# Changing a nanobody's interface with an Ada metal-binding domain protein

The target is a bacterial Ada DNA repair metal-binding domain-containing protein.

Target sequence: MPIRHIAYEDAEIRSKIRTAEICFAGNRKLKIYGKLSCRSGKRMLRQNRVFFASEKQALLCEYRPCGHCMRAEFVKWKNTEIQQM

Starting nanobody, numbered sequentially along the chain: QVQLVESGGGLVQPGGSLRLSCAASGFTFEYYKMNWYRQVPGQGLEWVTSIGPAGTEYYADSVKGRFTVSRDNPKSTVSLQMNSLKPEDTGVYYCMALSHVGGPTKHWGQGTQVTVSS

Predicted complex (target, then binder):
Amino acid sequence: MPIRHIAYEDAEIRSKIRTAEICFAGNRKLKIYGKLSCRSGKRMLRQNRVFFASEKQALLCEYRPCGHCMRAEFVKWKNTEIQQM
Amino acid sequence: QVQLVESGGGLVQPGGSLRLSCAASGFTFEYYKMNWYRQVPGQGLEWVTSIGPAGTEYYADSVKGRFTVSRDNPKSTVSLQMNSLKPEDTGVYYCMALSHVGGPTKHWGQGTQVTVSS
Repeated sequence: MPIRHIAYEDAEIRSKIRTAEICFAGNRKLKIYGKLSCRSGKRMLRQNRVFFASEKQALLCEYRPCGHCMRAEFVKWKNTEIQQM
Repeated sequence: QVQLVESGGGLVQPGGSLRLSCAASGFTFEYYKMNWYRQVPGQGLEWVTSIGPAGTEYYADSVKGRFTVSRDNPKSTVSLQMNSLKPEDTGVYYCMALSHVGGPTKHWGQGTQVTVSS
């Protein structure tokens, strides 16, 4: 399960980032994940923010890459998901 | 080698039910979003339903409330329970496995025929 931001103090989150226990952030309402440095992600409400150890974890939780900070991955994801015929 | 094998198709009267199954091998099943598509005579492939690696279910409007998708990761199978079948549900039903882990990958089955007719 992804780590919910609201379940931890900021110092704990910073420690998990420092030890690489957290490498990505996501929005649980939109089901979008992105890099920790993403400016769009910094405007997200704390209650919507989750964290992942890896891109693999985010994808397995059914999150998609952010179209801003992970544009190349998002394009590949979109092309694979939308190609139906 | 990768295989997806659909089964459970057949002839059924309108209002009847069928349960399709898709058995998977040769890949890490739990990483994949599993999909059902159908080829209706005279039309292209139509998406029917999907079930994600975390179990989220998605349905086309034309089948909502009548069809139920499920997966069994230990058995590497996905199933499609089809109730209240209509003649317009007639077609060849294909299983498709999709993953984005490690790059985009798709695998297709060979299909199973479903015929809904008096």

Every structure and binding effect here is a computer prediction, not a measurement.

1. Is Thr56→Ile + Tyr58→Arg + Pro104→Tyr in the binder harmful or helpful to the complex? Neither, by prediction, so the starting design remains the parent. In CDR3, Tyr104 extends proline's contact with target Thr80 to Lys76 and Trp77, and hydrogen-bonds to the target's Glu73 backbone. In CDR2, positions 56 and 58 give up their side-chain hydrogen bonds to target Glu62. The gains and losses may cancel.

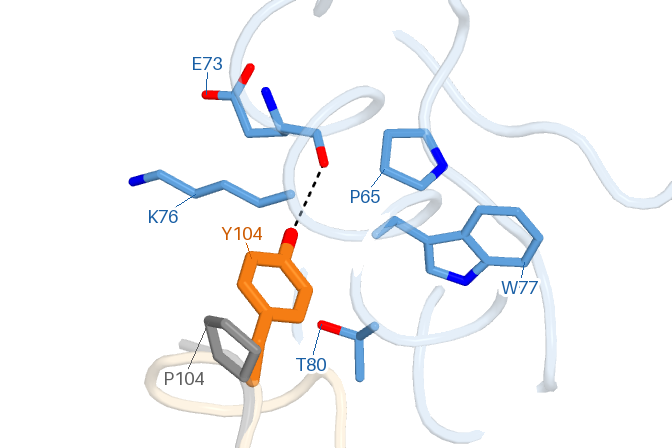
Pro104→Tyr beside target Glu73, Lys76, Trp77 and Thr80, with the old side chain gray, the new one orange and target residues blue. Each close-up shows one of several predicted models, with close polar atoms joined by dashes; the text goes by what most predictions agree on, which may be fewer bonds.

2. Does Pro53→Tyr + Ala54→Ile + Val101→Trp improve binding? No, predicted binding is far worse, and the model cannot place the binder reliably. The parent's Pro53 and Ala54 nestle against the target's Leu60–Glu62 stretch, while Val101 rests on target Lys56, Leu59 and Leu60. All three replacements are bulkier, so crowding is plausible.

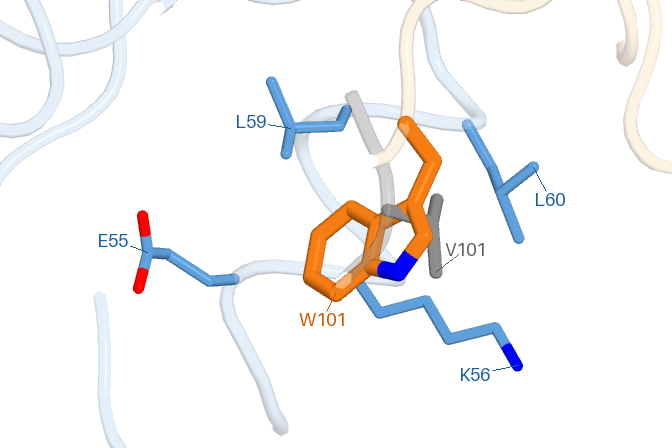
Val101→Trp near target Lys56, Leu59 and Leu60.

3. Does Tyr31→Gln + Val101→Pro disrupt association with the target? Yes, severely in the model, which finds no dependable arrangement. Tyr31, in CDR1, hydrogen-bonds to target Lys56 and joins Val101 in covering Lys56 and Leu60. Glutamine lacks the ring's broad surface, and proline may bend CDR3 away from this patch.

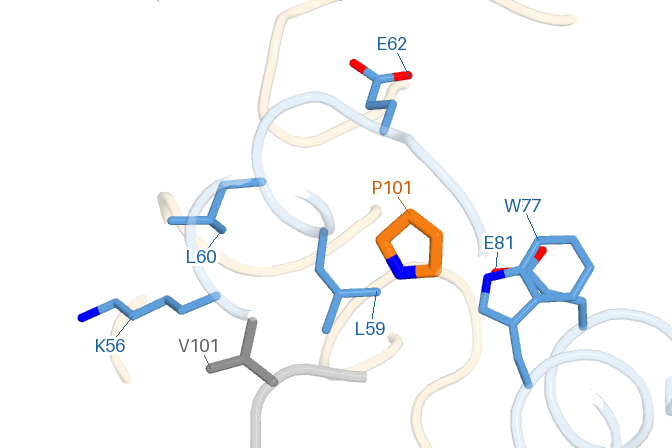
Val101→Pro, overlaid on the parent's pose, near target Lys56, Leu59 and Leu60.

4. Does Tyr31→Val + Pro104→Arg + Lys106→Ser raise, lower or preserve binding? It sharply lowers predicted binding, leaving the pose uncertain. Valine cannot reproduce Tyr31's hydrogen bond. The parent's Pro104 and Lys106 both touch target Thr80, and short serine probably cannot reach the Thr80 and Gln83 backbone as lysine does.

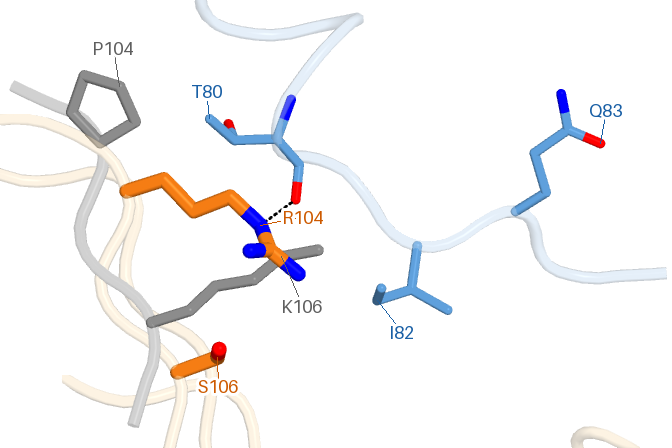
Pro104→Arg and Lys106→Ser near target Thr80 and Gln83.

5. Would Gly55→Tyr + Tyr58→Lys + His100→Tyr hurt binding? No, it is predicted to help, and this variant becomes the parent. Like histidine, Tyr100 lies against target Leu59, Trp77, Thr80 and Glu81 and hydrogen-bonds to Glu81, though the bond to Trp77 goes. Its larger ring may fill the site better. Tyr55 keeps glycine's backbone bond to target Glu62, while Lys58 makes no lasting contact and Lys106 loosens its hold. No single change can be credited.

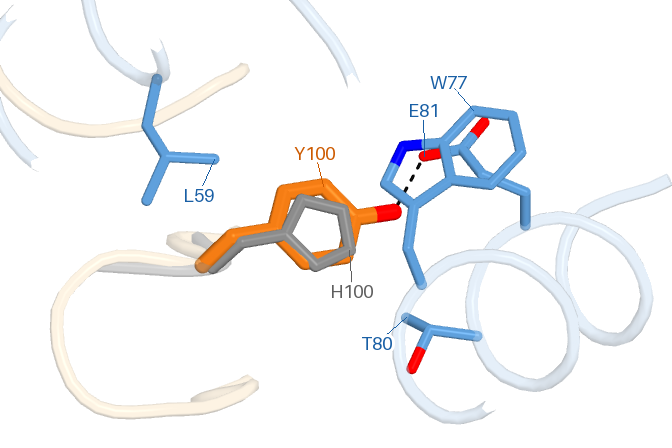
His100→Tyr among target Leu59, Trp77, Thr80 and Glu81.

6. Is Gly52→Asn + Thr56→Asp + Tyr100→Lys harmful or helpful? Very harmful in the prediction, with no trustworthy pose. Asp56 would put a negative charge where threonine hydrogen-bonds to the target's acidic Glu62, and Asn52 adds bulk nearby. Lys100 might pair with target Glu81, but lacks a ring to cover Leu59 and Trp77.

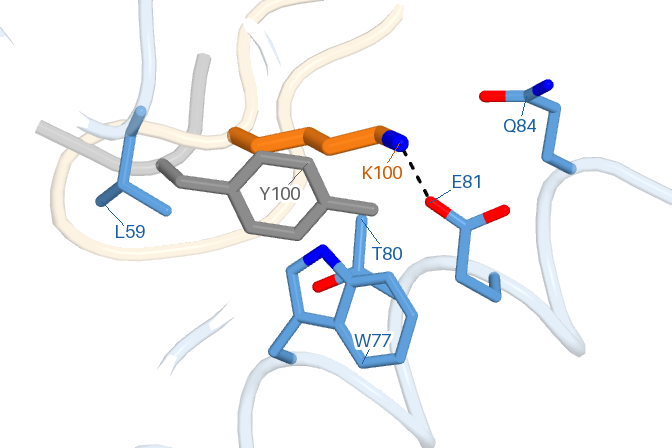
Tyr100→Lys near target Leu59, Trp77, Thr80 and Glu81.

7. Does Tyr31→Trp + Tyr55→Arg + Leu98→Asn strengthen binding? No, modelled binding falls steeply and the binder's placement becomes unclear. Tryptophan lacks Tyr31's hydroxyl and may fit poorly beside target Lys56, while asparagine makes Leu98's contact with target Thr80 polar. Position 55 bonds through its backbone, so arginine's effect is hard to read.

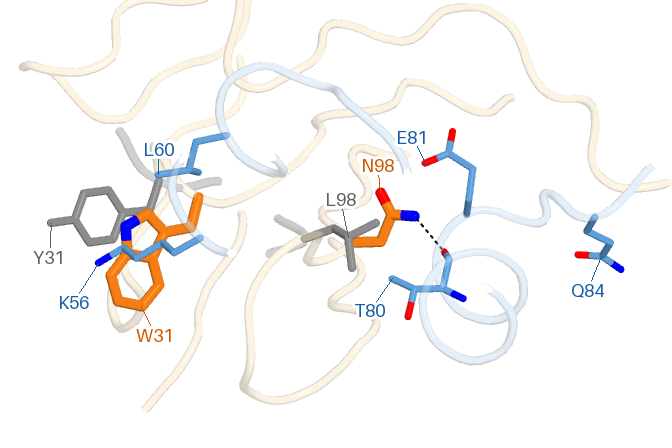
Tyr31→Trp and Leu98→Asn near target Lys56, Leu60 and Thr80.

8. Does Ala54→Thr + Leu98→Gly + Tyr100→Phe disrupt association? Yes, heavily by prediction, and no convincing complex emerges. Phenylalanine cannot make Tyr100's hydrogen bond to target Glu81, and glycine removes the side chain touching target Thr80. Branched threonine may also crowd target Cys61 and Glu62 where alanine fits.

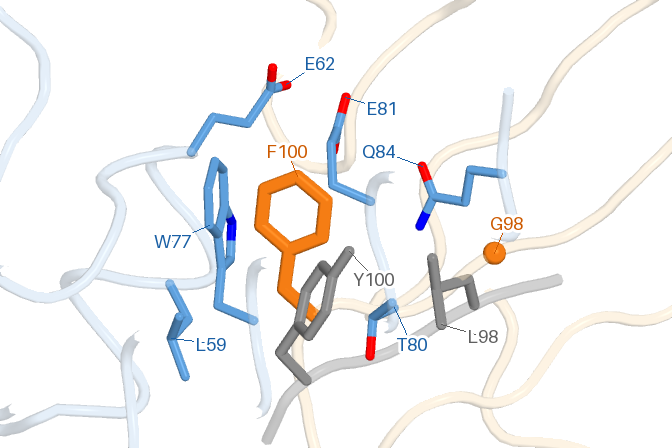
Tyr100→Phe and Leu98→Gly near target Trp77, Thr80 and Glu81.

9. Does Tyr55→Phe + Val101→Ile raise, lower or preserve binding? It raises predicted binding, and both changes pass into the new parent. Ile101 meets the same target residues as valine, and its extra carbon may sit more snugly against Leu59, Leu60 and the nonpolar stem of Lys56. Phe55 retains the backbone bond to target Glu62, and the binder's Pro104 now touches target Lys76.

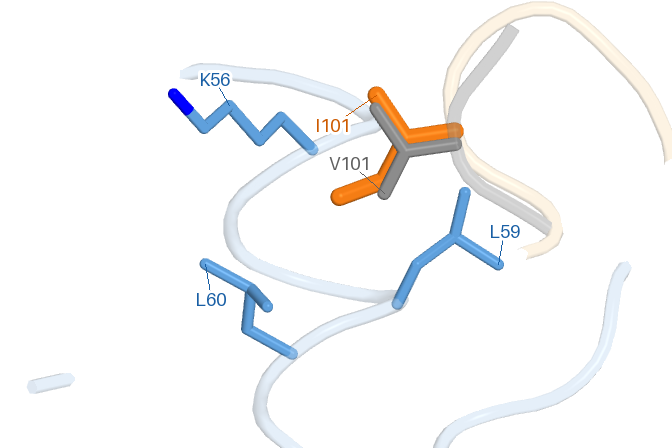
Val101→Ile against target Lys56, Leu59 and Leu60.

10. Would binding suffer from Thr56→His + Ile101→Glu + Pro104→Gln? Yes, greatly in the model, which cannot settle on a pose. Glu101 would press a charge against the target's leucines, a cost that nearby Lys56 may not repay. The variant also replaces Thr56's hydroxyl, a partner of target Glu62, and the proline resting on target Lys76.

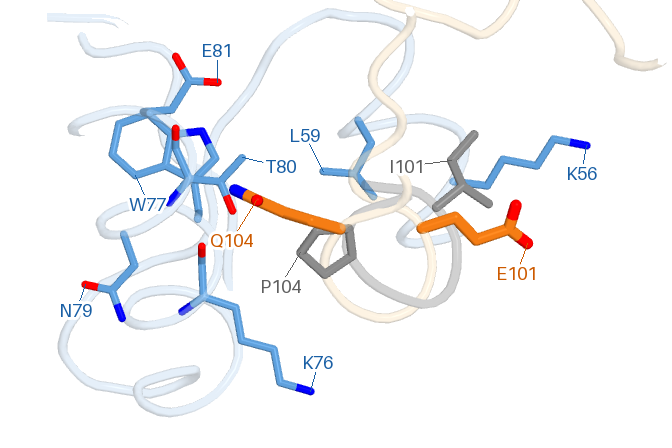
Ile101→Glu and Pro104→Gln, overlaid on the parent's pose, near target Lys56, Leu59 and Lys76.

11. Is Glu57→Leu + Leu98→Val + Pro104→Val harmful or helpful? Helpful, by prediction, so this becomes the parent. Val104 takes over proline's contact with target Lys76. Val98 only grazes target Thr80, which the binder's Lys106 now leans on again. Position 57 has no stable target contact before or after. These small shifts do not clearly explain the gain.

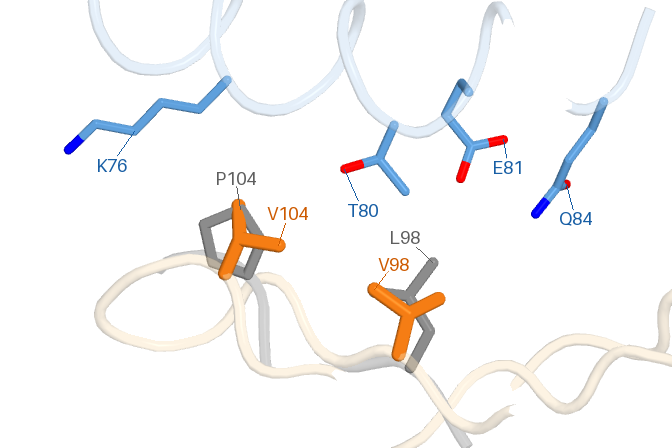
Pro104→Val and Leu98→Val near target Lys76 and Thr80.

12. Does Lys33→Leu + Gly52→Gln + Val98→Glu make the binder hold on better? No, it is expected to bind far worse, with no reliable placement. In CDR1, leucine cannot supply Lys33's salt bridge to target Glu81 or its hydrogen bond to Gln84. Glu98 could repel that same glutamate, and Gln52 may crowd target Glu62.

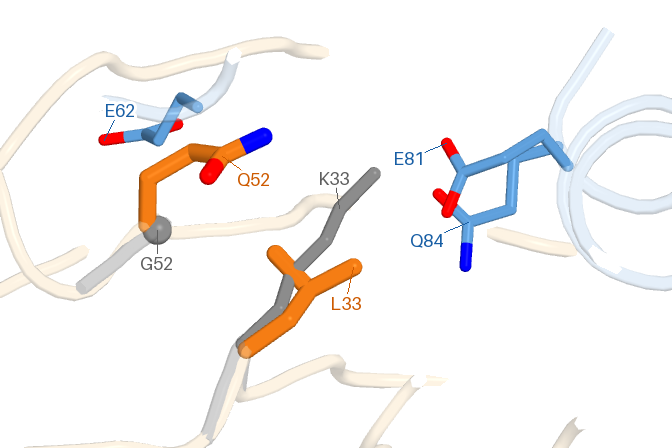
Lys33→Leu and Gly52→Gln, overlaid on the parent's pose, near target Glu62, Glu81 and Gln84.

13. Does Tyr100→Gly + Val104→Tyr disrupt association? Yes, predicted binding weakens, though the complex still forms in the model, and the parent stays. Gly100 merely brushes target Leu59, giving up tyrosine's packing and its bond to Glu81. Tyr104 spreads from target Lys76 onto Trp77 and Thr80, which apparently compensates only in part.

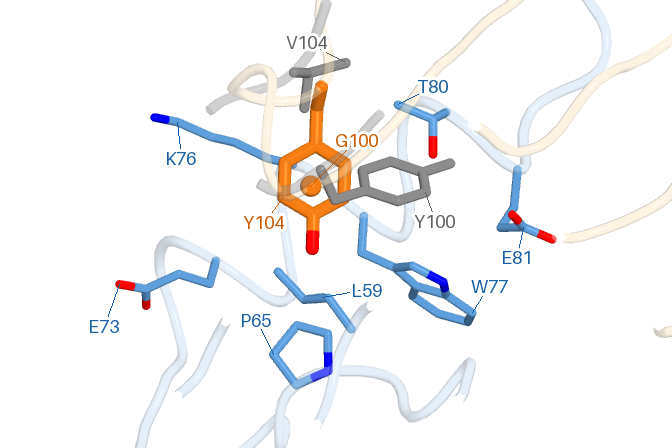
Val104→Tyr and Tyr100→Gly near target Leu59, Lys76, Trp77, Thr80 and Glu81.

14. Does Gly52→His + Thr56→Ile + Ile101→Val raise, lower or preserve binding? It lowers predicted binding drastically, and the pose is in doubt. Ile56 loses a hydrogen bond to target Glu62 and Val101 offers the target's leucines less surface, but both were tolerated together in round 1. Suspicion therefore falls on His52, which may not fit where glycine skims Glu62.

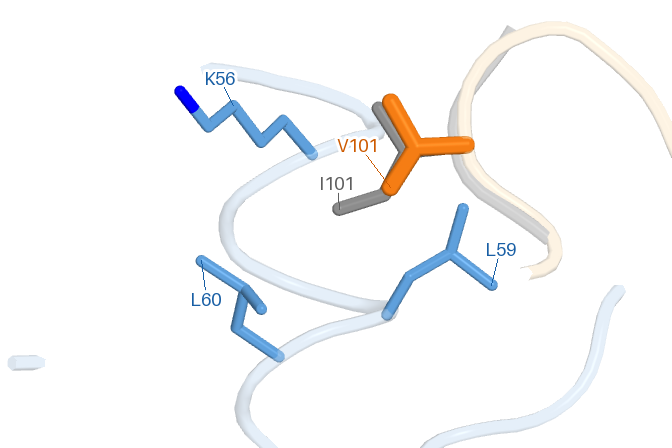
Ile101→Val, overlaid on the parent's pose, near target Lys56, Leu59 and Leu60.

15. Would Asn35→Asp + Phe55→Val + Ile101→Phe hurt binding? Yes, badly by prediction, leaving no credible pose. Aspartate puts a charge where the binder's Asn35 hydrogen-bonds to target Gln84. Branched Val55 might strain the backbone that bonds to target Glu62, and Phe101 may be too large for isoleucine's place on the target's leucines.

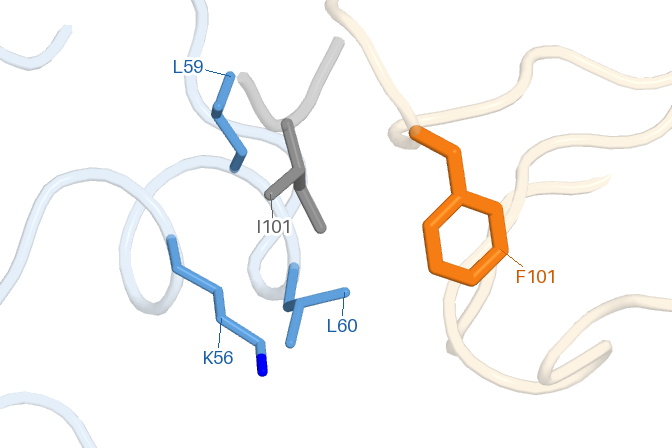
Ile101→Phe, overlaid on the parent's pose, near target Lys56, Leu59 and Leu60.

16. Is Glu30→Ile + Tyr100→Glu harmful or helpful? Strongly harmful in the model, which cannot position the binder with confidence. The parent's Glu30 hardly reaches target Leu60, so position 100 is the likelier cause. Glutamate there removes the ring and would face the like charge of target Glu81.

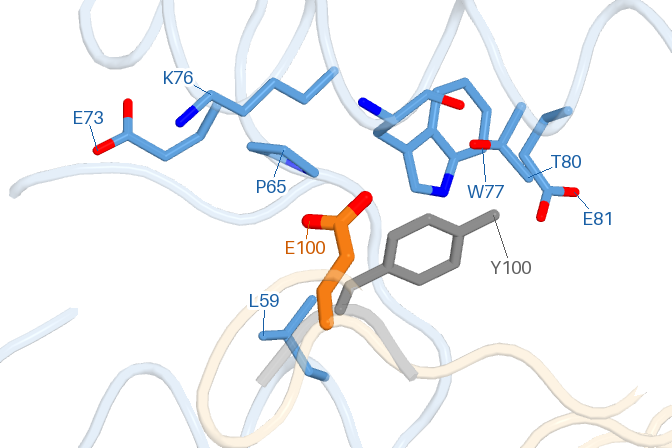
Tyr100→Glu, overlaid on the parent's pose, near target Leu59, Trp77 and Glu81.

17. Does Asn35→Ala + Val98→Tyr + Tyr100→Phe improve binding? No, predicted binding is far worse. Ala35 loses the hydrogen bond to target Gln84, and Phe100 stays on target Leu59, Trp77 and Thr80 but lets go of Glu81. Yet Tyr98 lies against target Thr80 and Gln84 and hydrogen-bonds to Glu81 and Gln84, so the contacts do not account for so large a drop.

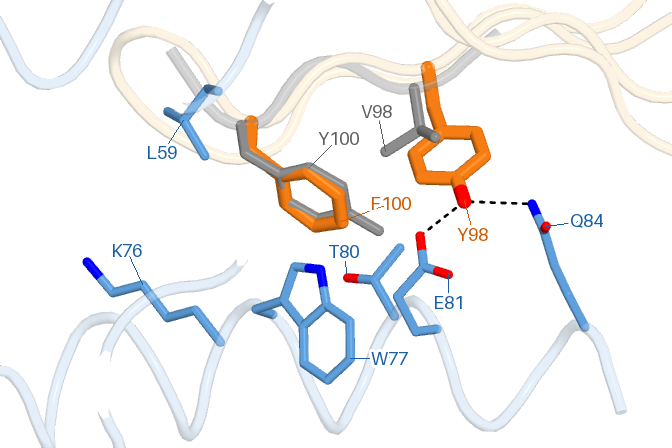
Tyr100→Phe and Val98→Tyr near target Trp77, Thr80, Glu81 and Gln84.

The best design comes from round 11, with a confidently modelled interface and far better predicted binding than the start. It carries Gly55→Phe + Glu57→Leu + Tyr58→Lys + Leu98→Val + His100→Tyr + Val101→Ile + Pro104→Val.

Final sequence: QVQLVESGGGLVQPGGSLRLSCAASGFTFEYYKMNWYRQVPGQGLEWVTSIGPAFTLKYADSVKGRFTVSRDNPKSTVSLQMNSLKPEDTGVYYCMAVSYIGGVTKHWGQGTQVTVSS

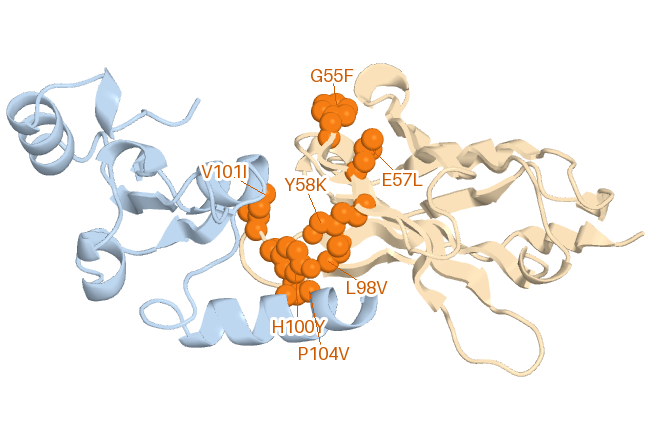
The final complex, with the target pale blue, the binder pale orange and side chains that differ from the start as orange spheres.

What does this target want? Every round combined changes, so these preferences are inferences. On the target's helices, the predictions favor binder Tyr100, whose ring covers Leu59, Trp77 and Thr80 while it hydrogen-bonds to Glu81. They also favor a medium aliphatic residue such as Ile101, alongside Tyr31, over target Lys56 and Leu60. Binder Lys33 supplies a positive charge for target Glu81 and, with Asn35, hydrogen-bonds to Gln84, against which framework Trp47 rests. At the edge, Val104 and Lys106 touch target Lys76 and Thr80.

Around target Glu62, the predictions favor a compact CDR2 with Gly52, Pro53 and Ala54, backbone hydrogen bonds from positions 54 to 56, and Thr56's hydroxyl, with room for an aromatic ring at 55. They argue against bulk at binder positions 52 to 54, large rings or proline at 101, charge at 100 or 101, and new acidic side chains facing target Glu62 or Glu81.